A binder for this site on the major tail protein had to reconcile different kinds of chemistry. The surface combined a β-strand, whose backbone offered hydrogen bonds of strict geometry, with loops and helices in which nonpolar side chains lay close to charged ones. Covering the nonpolar groups risked taking water away from their polar neighbours.

Target sequence: MAKETGLGWTQLDVDNSSGTAQDIRNDTTNFEFSTPIAVQEVTGIDKYAMERLLLLADFSGTLNGVFNDATEDSAHSVLKDVASTRVARTVAIGVSGQTLSNECLITDYQLTRGDDGSLTWSAPLVLADGTAPTWS

The starting design was a minibinder of 88 residues: SPPVYRLEMKYKTFTFIMEIEKDNLNKQKYVFDYDSKAAQKAMEGMSEEERKAYRKEMNKERDKEFEEGLDLFIEEMKKFVKKVLAQQ

All structures were computed rather than measured, as was every judgement that a mutation strengthened, weakened or maintained binding. Each mutant was made from, and compared with, the best design so far, here called the parent sequence.

## Mutant 1: Y34T

Binder Y34, in strand 3, rested against target T5 and G6 and paired with the backbone of T29. With Y34T, the complex was predicted to form about as readily, and the parent sequence was retained. Threonine kept the backbone pairing and touched target G6 and T29, suggesting that the aromatic ring was dispensable here.

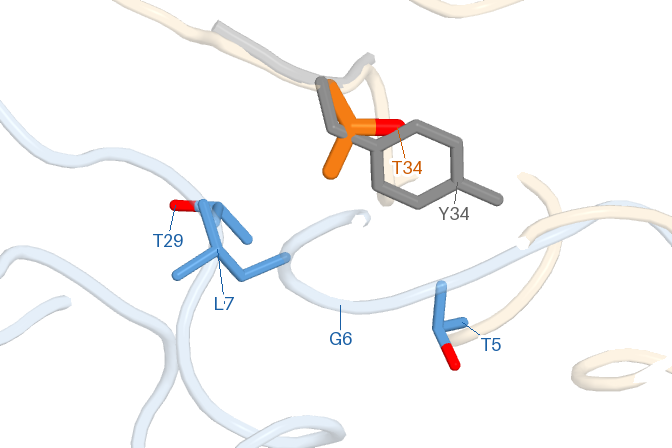
Y34T near target T5, G6, L7 and T29, with the old side chain in gray, the new one in orange and target residues in blue. These views use one predicted model apiece and draw its polar contacts as dashes; some don't hold up in repeat predictions, and the text doesn't count them.

## Mutant 2: D33L

Binder D33, also in strand 3, lay against target N30 and hydrogen-bonded to it. Introduced into this binder, D33L was a predicted setback for binding and was discarded. The mutant could not be placed reliably on the target. Leucine's side chain cannot accept a hydrogen bond, so loss of the link to N30 was a plausible cause.

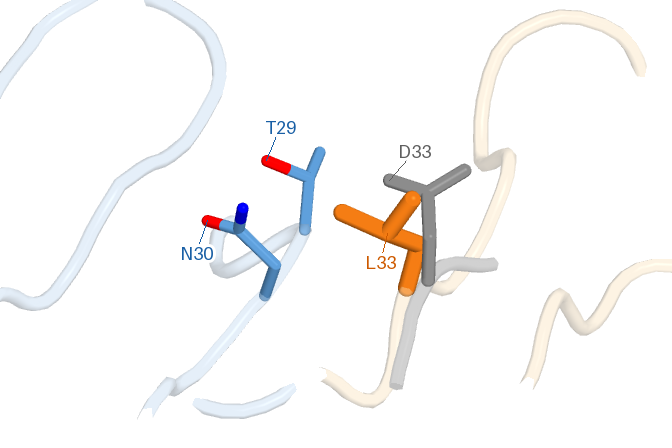
D33L beside target T29 and N30.

## Mutant 3: Q28R

Binder Q28, in strand 3, paired with the main chain of target T35 and hydrogen-bonded to that of I37. In the Q28R mutant, predicted recognition of the target was far poorer, and the parent sequence stood. No dependable complex emerged. Arginine, longer and charged, probably could not reproduce the fit of the glutamine amide against the target backbone.

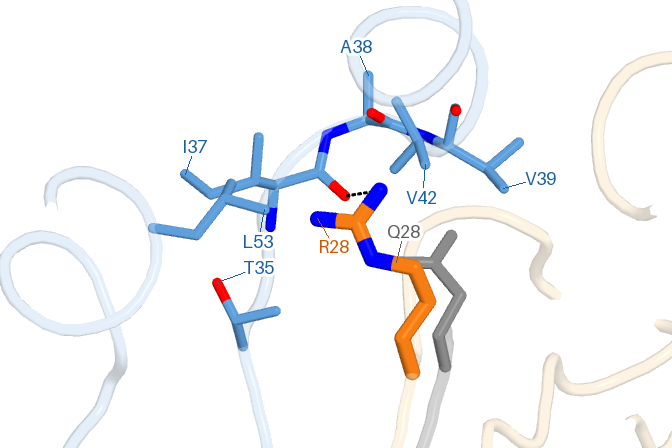
Q28R with target T35, I37, V39 and neighbouring residues.

## Mutant 4: Y30E

Further along strand 3, binder Y30 paired with the backbone of target F33 and packed against F33 and M50. After Y30E, the complex was expected to form much less readily, so the mutation was dropped. The binding mode became uncertain. Replacing an aromatic ring with a carboxylate likely both removed packing and put a charge in nonpolar surroundings.

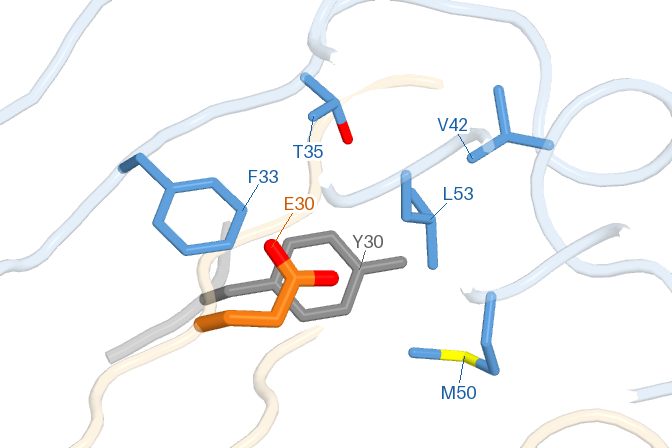
Y30E with target F33, T35, V42, M50 and L53.

## Mutant 5: M18I, Y30K and D71T

Binder M18, in strand 2, touched target V42; binder Y30 covered target F33 and M50; and binder D71, in helix 2, formed a salt bridge with target K47. Together, M18I, Y30K and D71T were a large setback for predicted binding and were rejected. No reliable arrangement was found. A charge at position 30 was again suspect, but its effect could not be separated from the removal of the salt bridge or the branching at position 18.

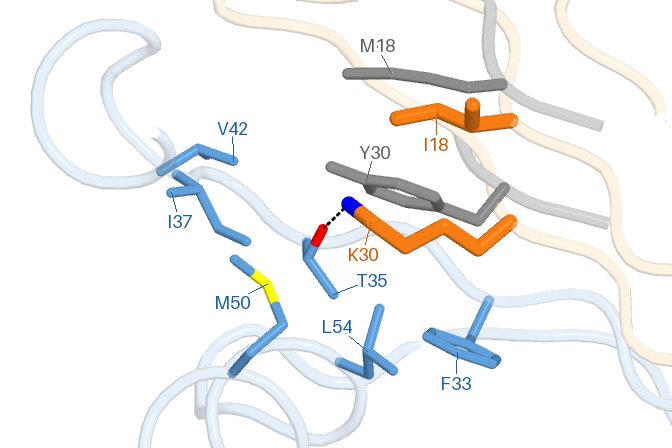
Y30K and M18I near target F33, V42, M50 and L54.

## Mutant 6: K78Q

Binder K78, in helix 2, leaned on target T43 and I45 and hydrogen-bonded to the I45 backbone. In the K78Q mutant, modelled recognition was better, and this became the parent sequence. Glutamine kept the hydrogen bond and the T43 contact, though not the packing against I45. A neutral amide may have satisfied the same backbone at a lower cost of desolvation.

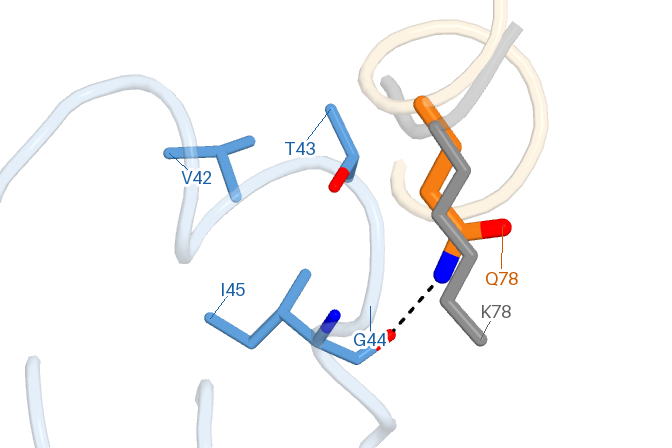
K78Q beside target V42, T43, G44 and I45.

## Mutant 7: R55W

Earlier in helix 2, binder R55 lay against target N26. With R55W, the complex was predicted to form more readily, and the mutation was carried forward alongside K78Q. Tryptophan also rested on N26, while binder K52 gained a salt bridge with target D73 and binder M77 reached target M50. The broad, rigid indole may have seated the helix better than flexible arginine did.

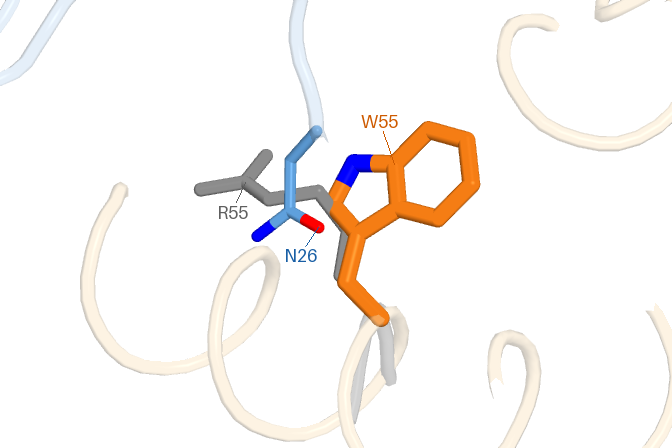
R55W beside target N26.

## Mutant 8: L25A, N59H and Q78F

Binder loop residue L25 touched target V39. In helix 2, binder N59 hydrogen-bonded to target N26, and binder Q78 engaged target T43 and the I45 backbone. The combination of L25A, N59H and Q78F was a setback for computed binding and was not kept.

Alanine still touched V39, and histidine kept the bond to N26 while meeting target R25. Phenylalanine contacted target V42, I45, D46 and M50 but lacked glutamine's hydrogen bond, and binder Q28 lost its pairing with target T35. Added bulk may have disturbed the strand, although no single mutation could be blamed.

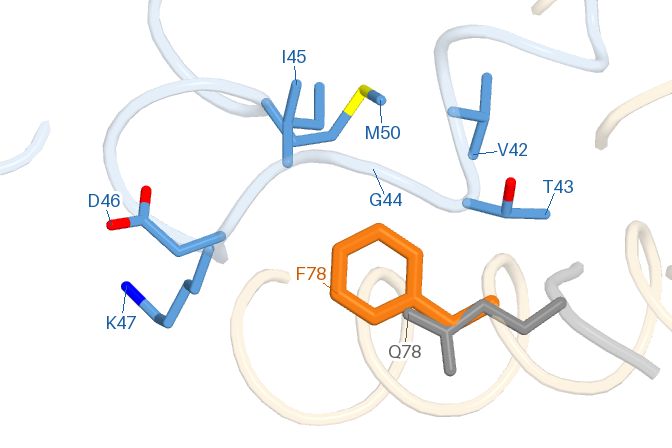
Q78F among target V42, I45, D46 and M50.

## Mutant 9: K27T, Y30F and V31A

Binder loop residue K27 only grazed target T35. In strand 3, binder Y30 contacted target F33, T35, M50 and L53, and binder V31 touched target E32. In the mutant carrying K27T, Y30F and V31A, predicted recognition was better, and all three mutations entered the parent sequence.

Threonine skimmed target S34 through I37, phenylalanine kept the backbone pairing and the packing with F33 and T35, and alanine still met E32. Binder L25 now paired with the backbone of target V39, replacing a hydrogen bond from binder N26, while binder K29 lost a salt bridge to target E32. A better-seated loop was a possible explanation, but this comparison credited only the combination.

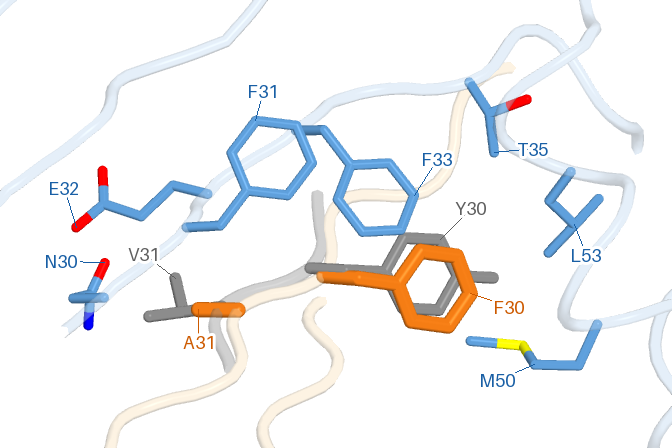
Y30F and V31A with target E32, F33, T35 and M50.

## Mutant 10: K29L

Binder K29, in strand 3, made only glancing contact with target F33 and S34. After K29L, the complex was expected to form far less readily, and lysine was retained. Leucine brushed target E32 and F33, while binder N26 and Q28 lost their backbone pairing with target I37 and T35, respectively. The damage thus appeared indirect, arising through the alignment of the strand and its preceding loop.

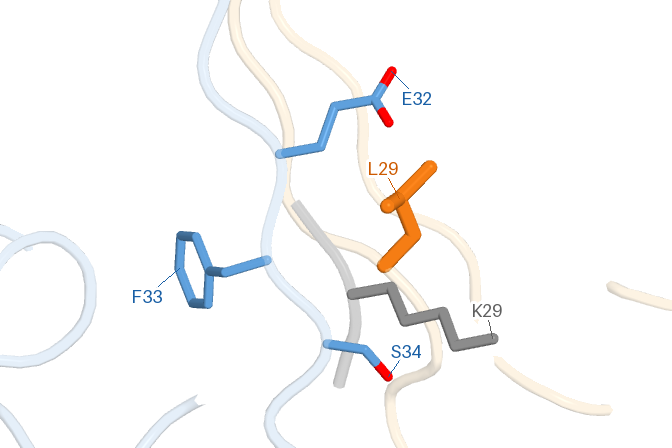
K29L beside target E32, F33 and S34.

## Mutant 11: D23E

Binder D23 sat in a loop and had no persistent contact with the target. Lengthening it by a methylene group, through D23E, was a large predicted setback, and the mutation was discarded. Glutamate found no steady partner either, but backbone pairing with target I37 shifted from binder N26 to T27. The residue's own contacts did not explain the result, though the loop may have changed shape.

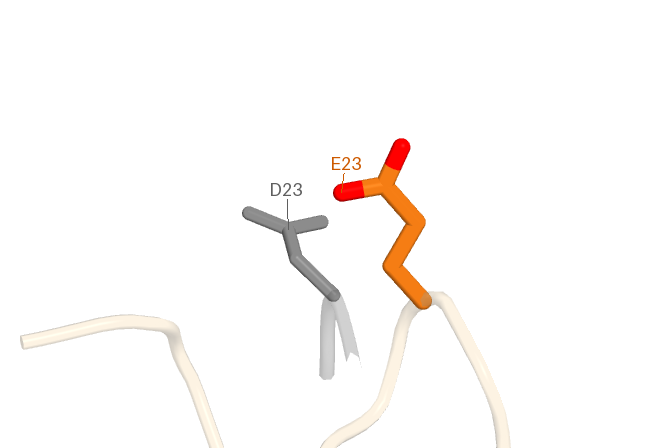
D23E, with no target residue near enough to be drawn.

## Mutant 12: F32N, D33N and I74V

Binder F32 paired with the backbone of target F31 and lay against L7 and F33. Binder D33 hydrogen-bonded to target N30, and binder I74, in helix 2, touched target K47 and M50. With F32N, D33N and I74V, computed recognition was far poorer, and the parent sequence was unchanged. The mutant had no trustworthy placement. Reduced hydrophobic packing from both strand and helix was a likely contributor, but the individual effects were unresolved.

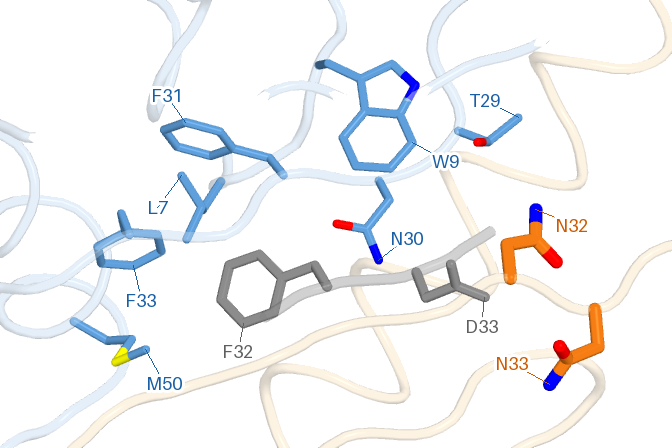
F32N and D33N, laid onto the pose of the parent sequence, near target L7, N30, F31 and F33.

## Mutant 13: N59S

Binder N59 rested on target R25 and hydrogen-bonded to target N26. With N59S, the complex was predicted to form much less readily, so asparagine stayed. Serine made no lasting contact, and the binder loop lost its backbone pairing with target I37 and V39. Although polar, serine was probably too short to reach from helix 2 to the target.

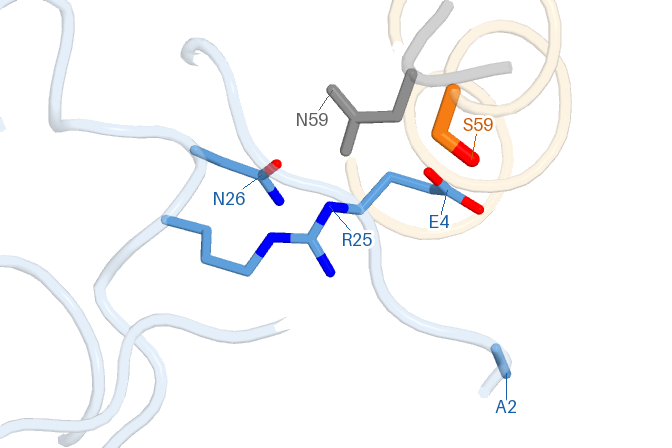
N59S with target A2, E4, R25 and N26.

## Mutant 14: L25V, W55S and R62M

Binder L25 paired with and packed against target V39, binder W55 covered target N26, and binder R62, in helix 2, lay near the like charge of target R25. Introduced together, L25V, W55S and R62M were a major setback for modelled binding and were rejected. No convincing complex was obtained. Any relief of repulsion was apparently outweighed, whether by loss of the indole, branching in the loop or loss of the arginine itself.

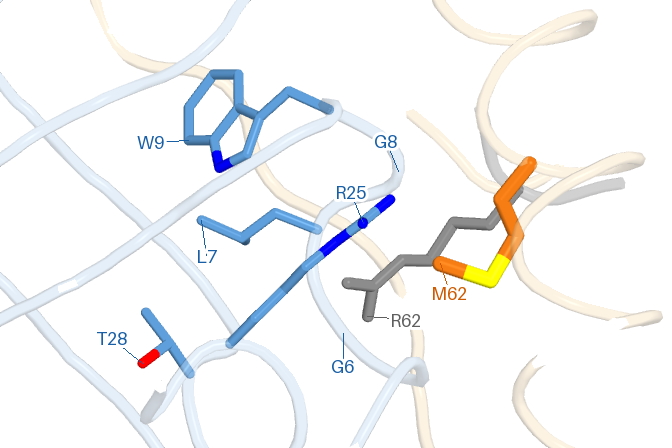
R62M near target G6, L7, W9 and R25.

## Mutant 15: F66E

Binder F66 projected from helix 2 onto target loop residues L7 and G8. In the F66E mutant, predicted recognition was poorer, and phenylalanine was kept. Glutamate only skirted target T5, L7 and G8, and backbone pairing with target I37 and V39 was lost. A leucine and a glycine presumably offered a good surface for a flat ring but little to compensate a charge.

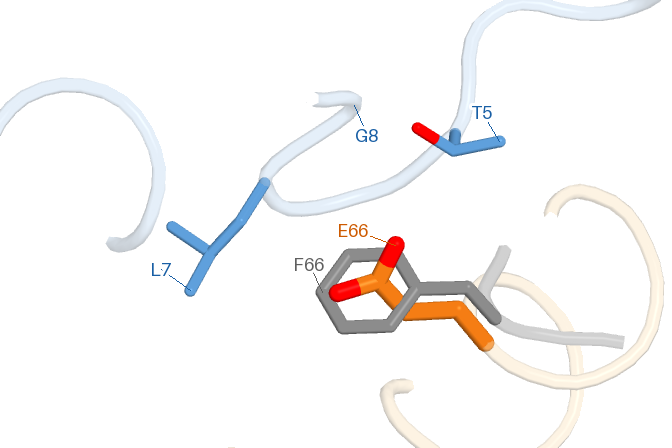
F66E beside target T5, L7 and G8.

## Mutant 16: F30Y

Binder F30 paired with target F33 and packed against F33 and T35. When F30Y restored the original tyrosine, the complex was expected to form less readily, and the reversion was not adopted. Tyrosine kept those contacts and added target M50, but the binder loop again lost its backbone pairing with target I37 and V39. This isolated a preference for phenylalanine in this background, perhaps because the hydroxyl was awkward to accommodate among nonpolar residues.

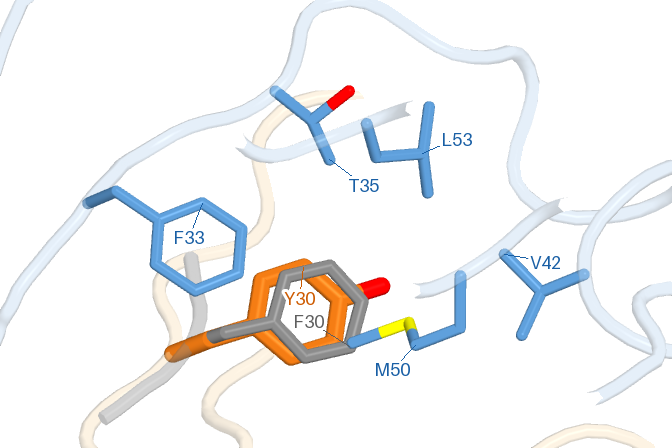
F30Y with target F33, T35, V42, M50 and L53.

## Mutant 17: R62W

Binder R62 sat close to target R25, a potentially repulsive arrangement. On its own, R62W was a large setback for predicted binding and was discarded. Tryptophan packed against target W9 and R25, but binder L25 lost its pairing with target V39, and binder E48 left target A70. The bulky ring may have gained local contact at the expense of the overall fit.

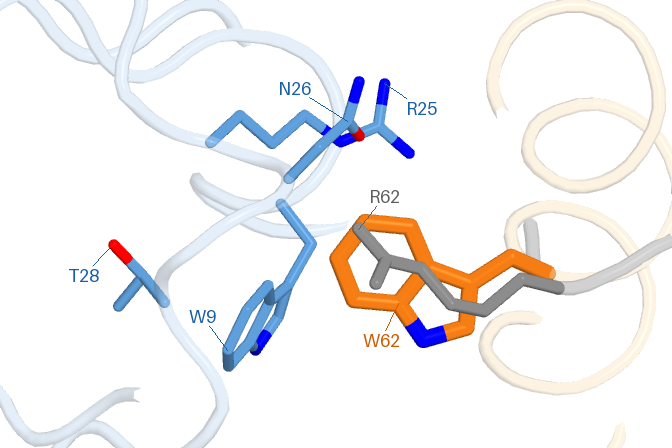
R62W among target W9, R25, N26 and T28.

## Mutant 18: W55R

Binder W55 lay against target N26, and W55R returned it to the starting residue. In this mutant, modelled recognition was far poorer, so tryptophan remained. Arginine still touched N26, but binder E48 lost target A70, and the salt bridge from binder K52 to target D73 disappeared. That bridge had arrived with tryptophan, supporting the inference that the indole helped position helix 2.

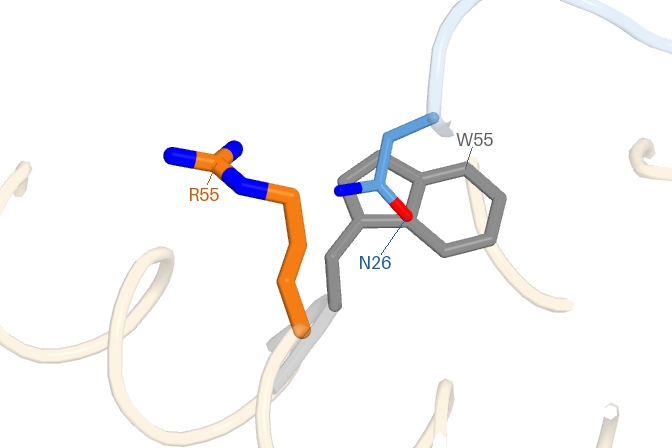
W55R beside target N26.

## What the predictions favoured

The best design overall was mutant 9, which carried K27T, Y30F, V31A, R55W and K78Q. It was predicted to bind far better than the starting design, and its interface was modelled with confidence.

Final sequence: SPPVYRLEMKYKTFTFIMEIEKDNLNTQKFAFDYDSKAAQKAMEGMSEEERKAYWKEMNKERDKEFEEGLDLFIEEMQKFVKKVLAQQ

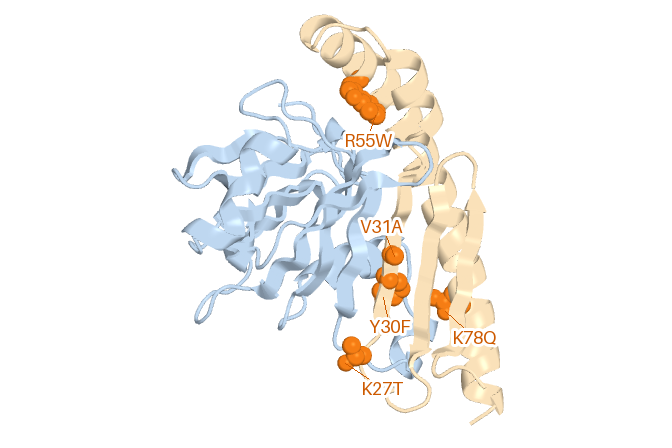
The whole final complex, with the target in pale blue, the binder in pale orange and side chains that differ from the start as orange spheres.

The predictions favoured a binder whose loop and strand, from position 25 to 34, paired with the target backbone between V39 and T29. Along this stretch they preferred glutamine at 28 for the backbone of target I37, phenylalanine at 30 against target F33, and aspartate at 33 for target N30. Position 34 accepted threonine as well as tyrosine.

On helix 2, they favoured tryptophan at 55 and asparagine at 59 against target N26, phenylalanine at 66 over target L7 and G8, and a neutral hydrogen-bonding amide at 78 beside target V42 through I45. Nonpolar binder residues F32, I74, M77 and V81 added packing, and binder K52, D63 and D71 formed salt bridges with target D73, R25 and K47, respectively, although none of these was mutated alone.

The changes to avoid were charge at binder positions 28, 30 and 66, a shortened side chain at 59, and a bulky ring at 62. The predictions also favoured keeping D23 and K29, despite their scant contact with the target, probably because they helped preserve the backbone pairing nearby.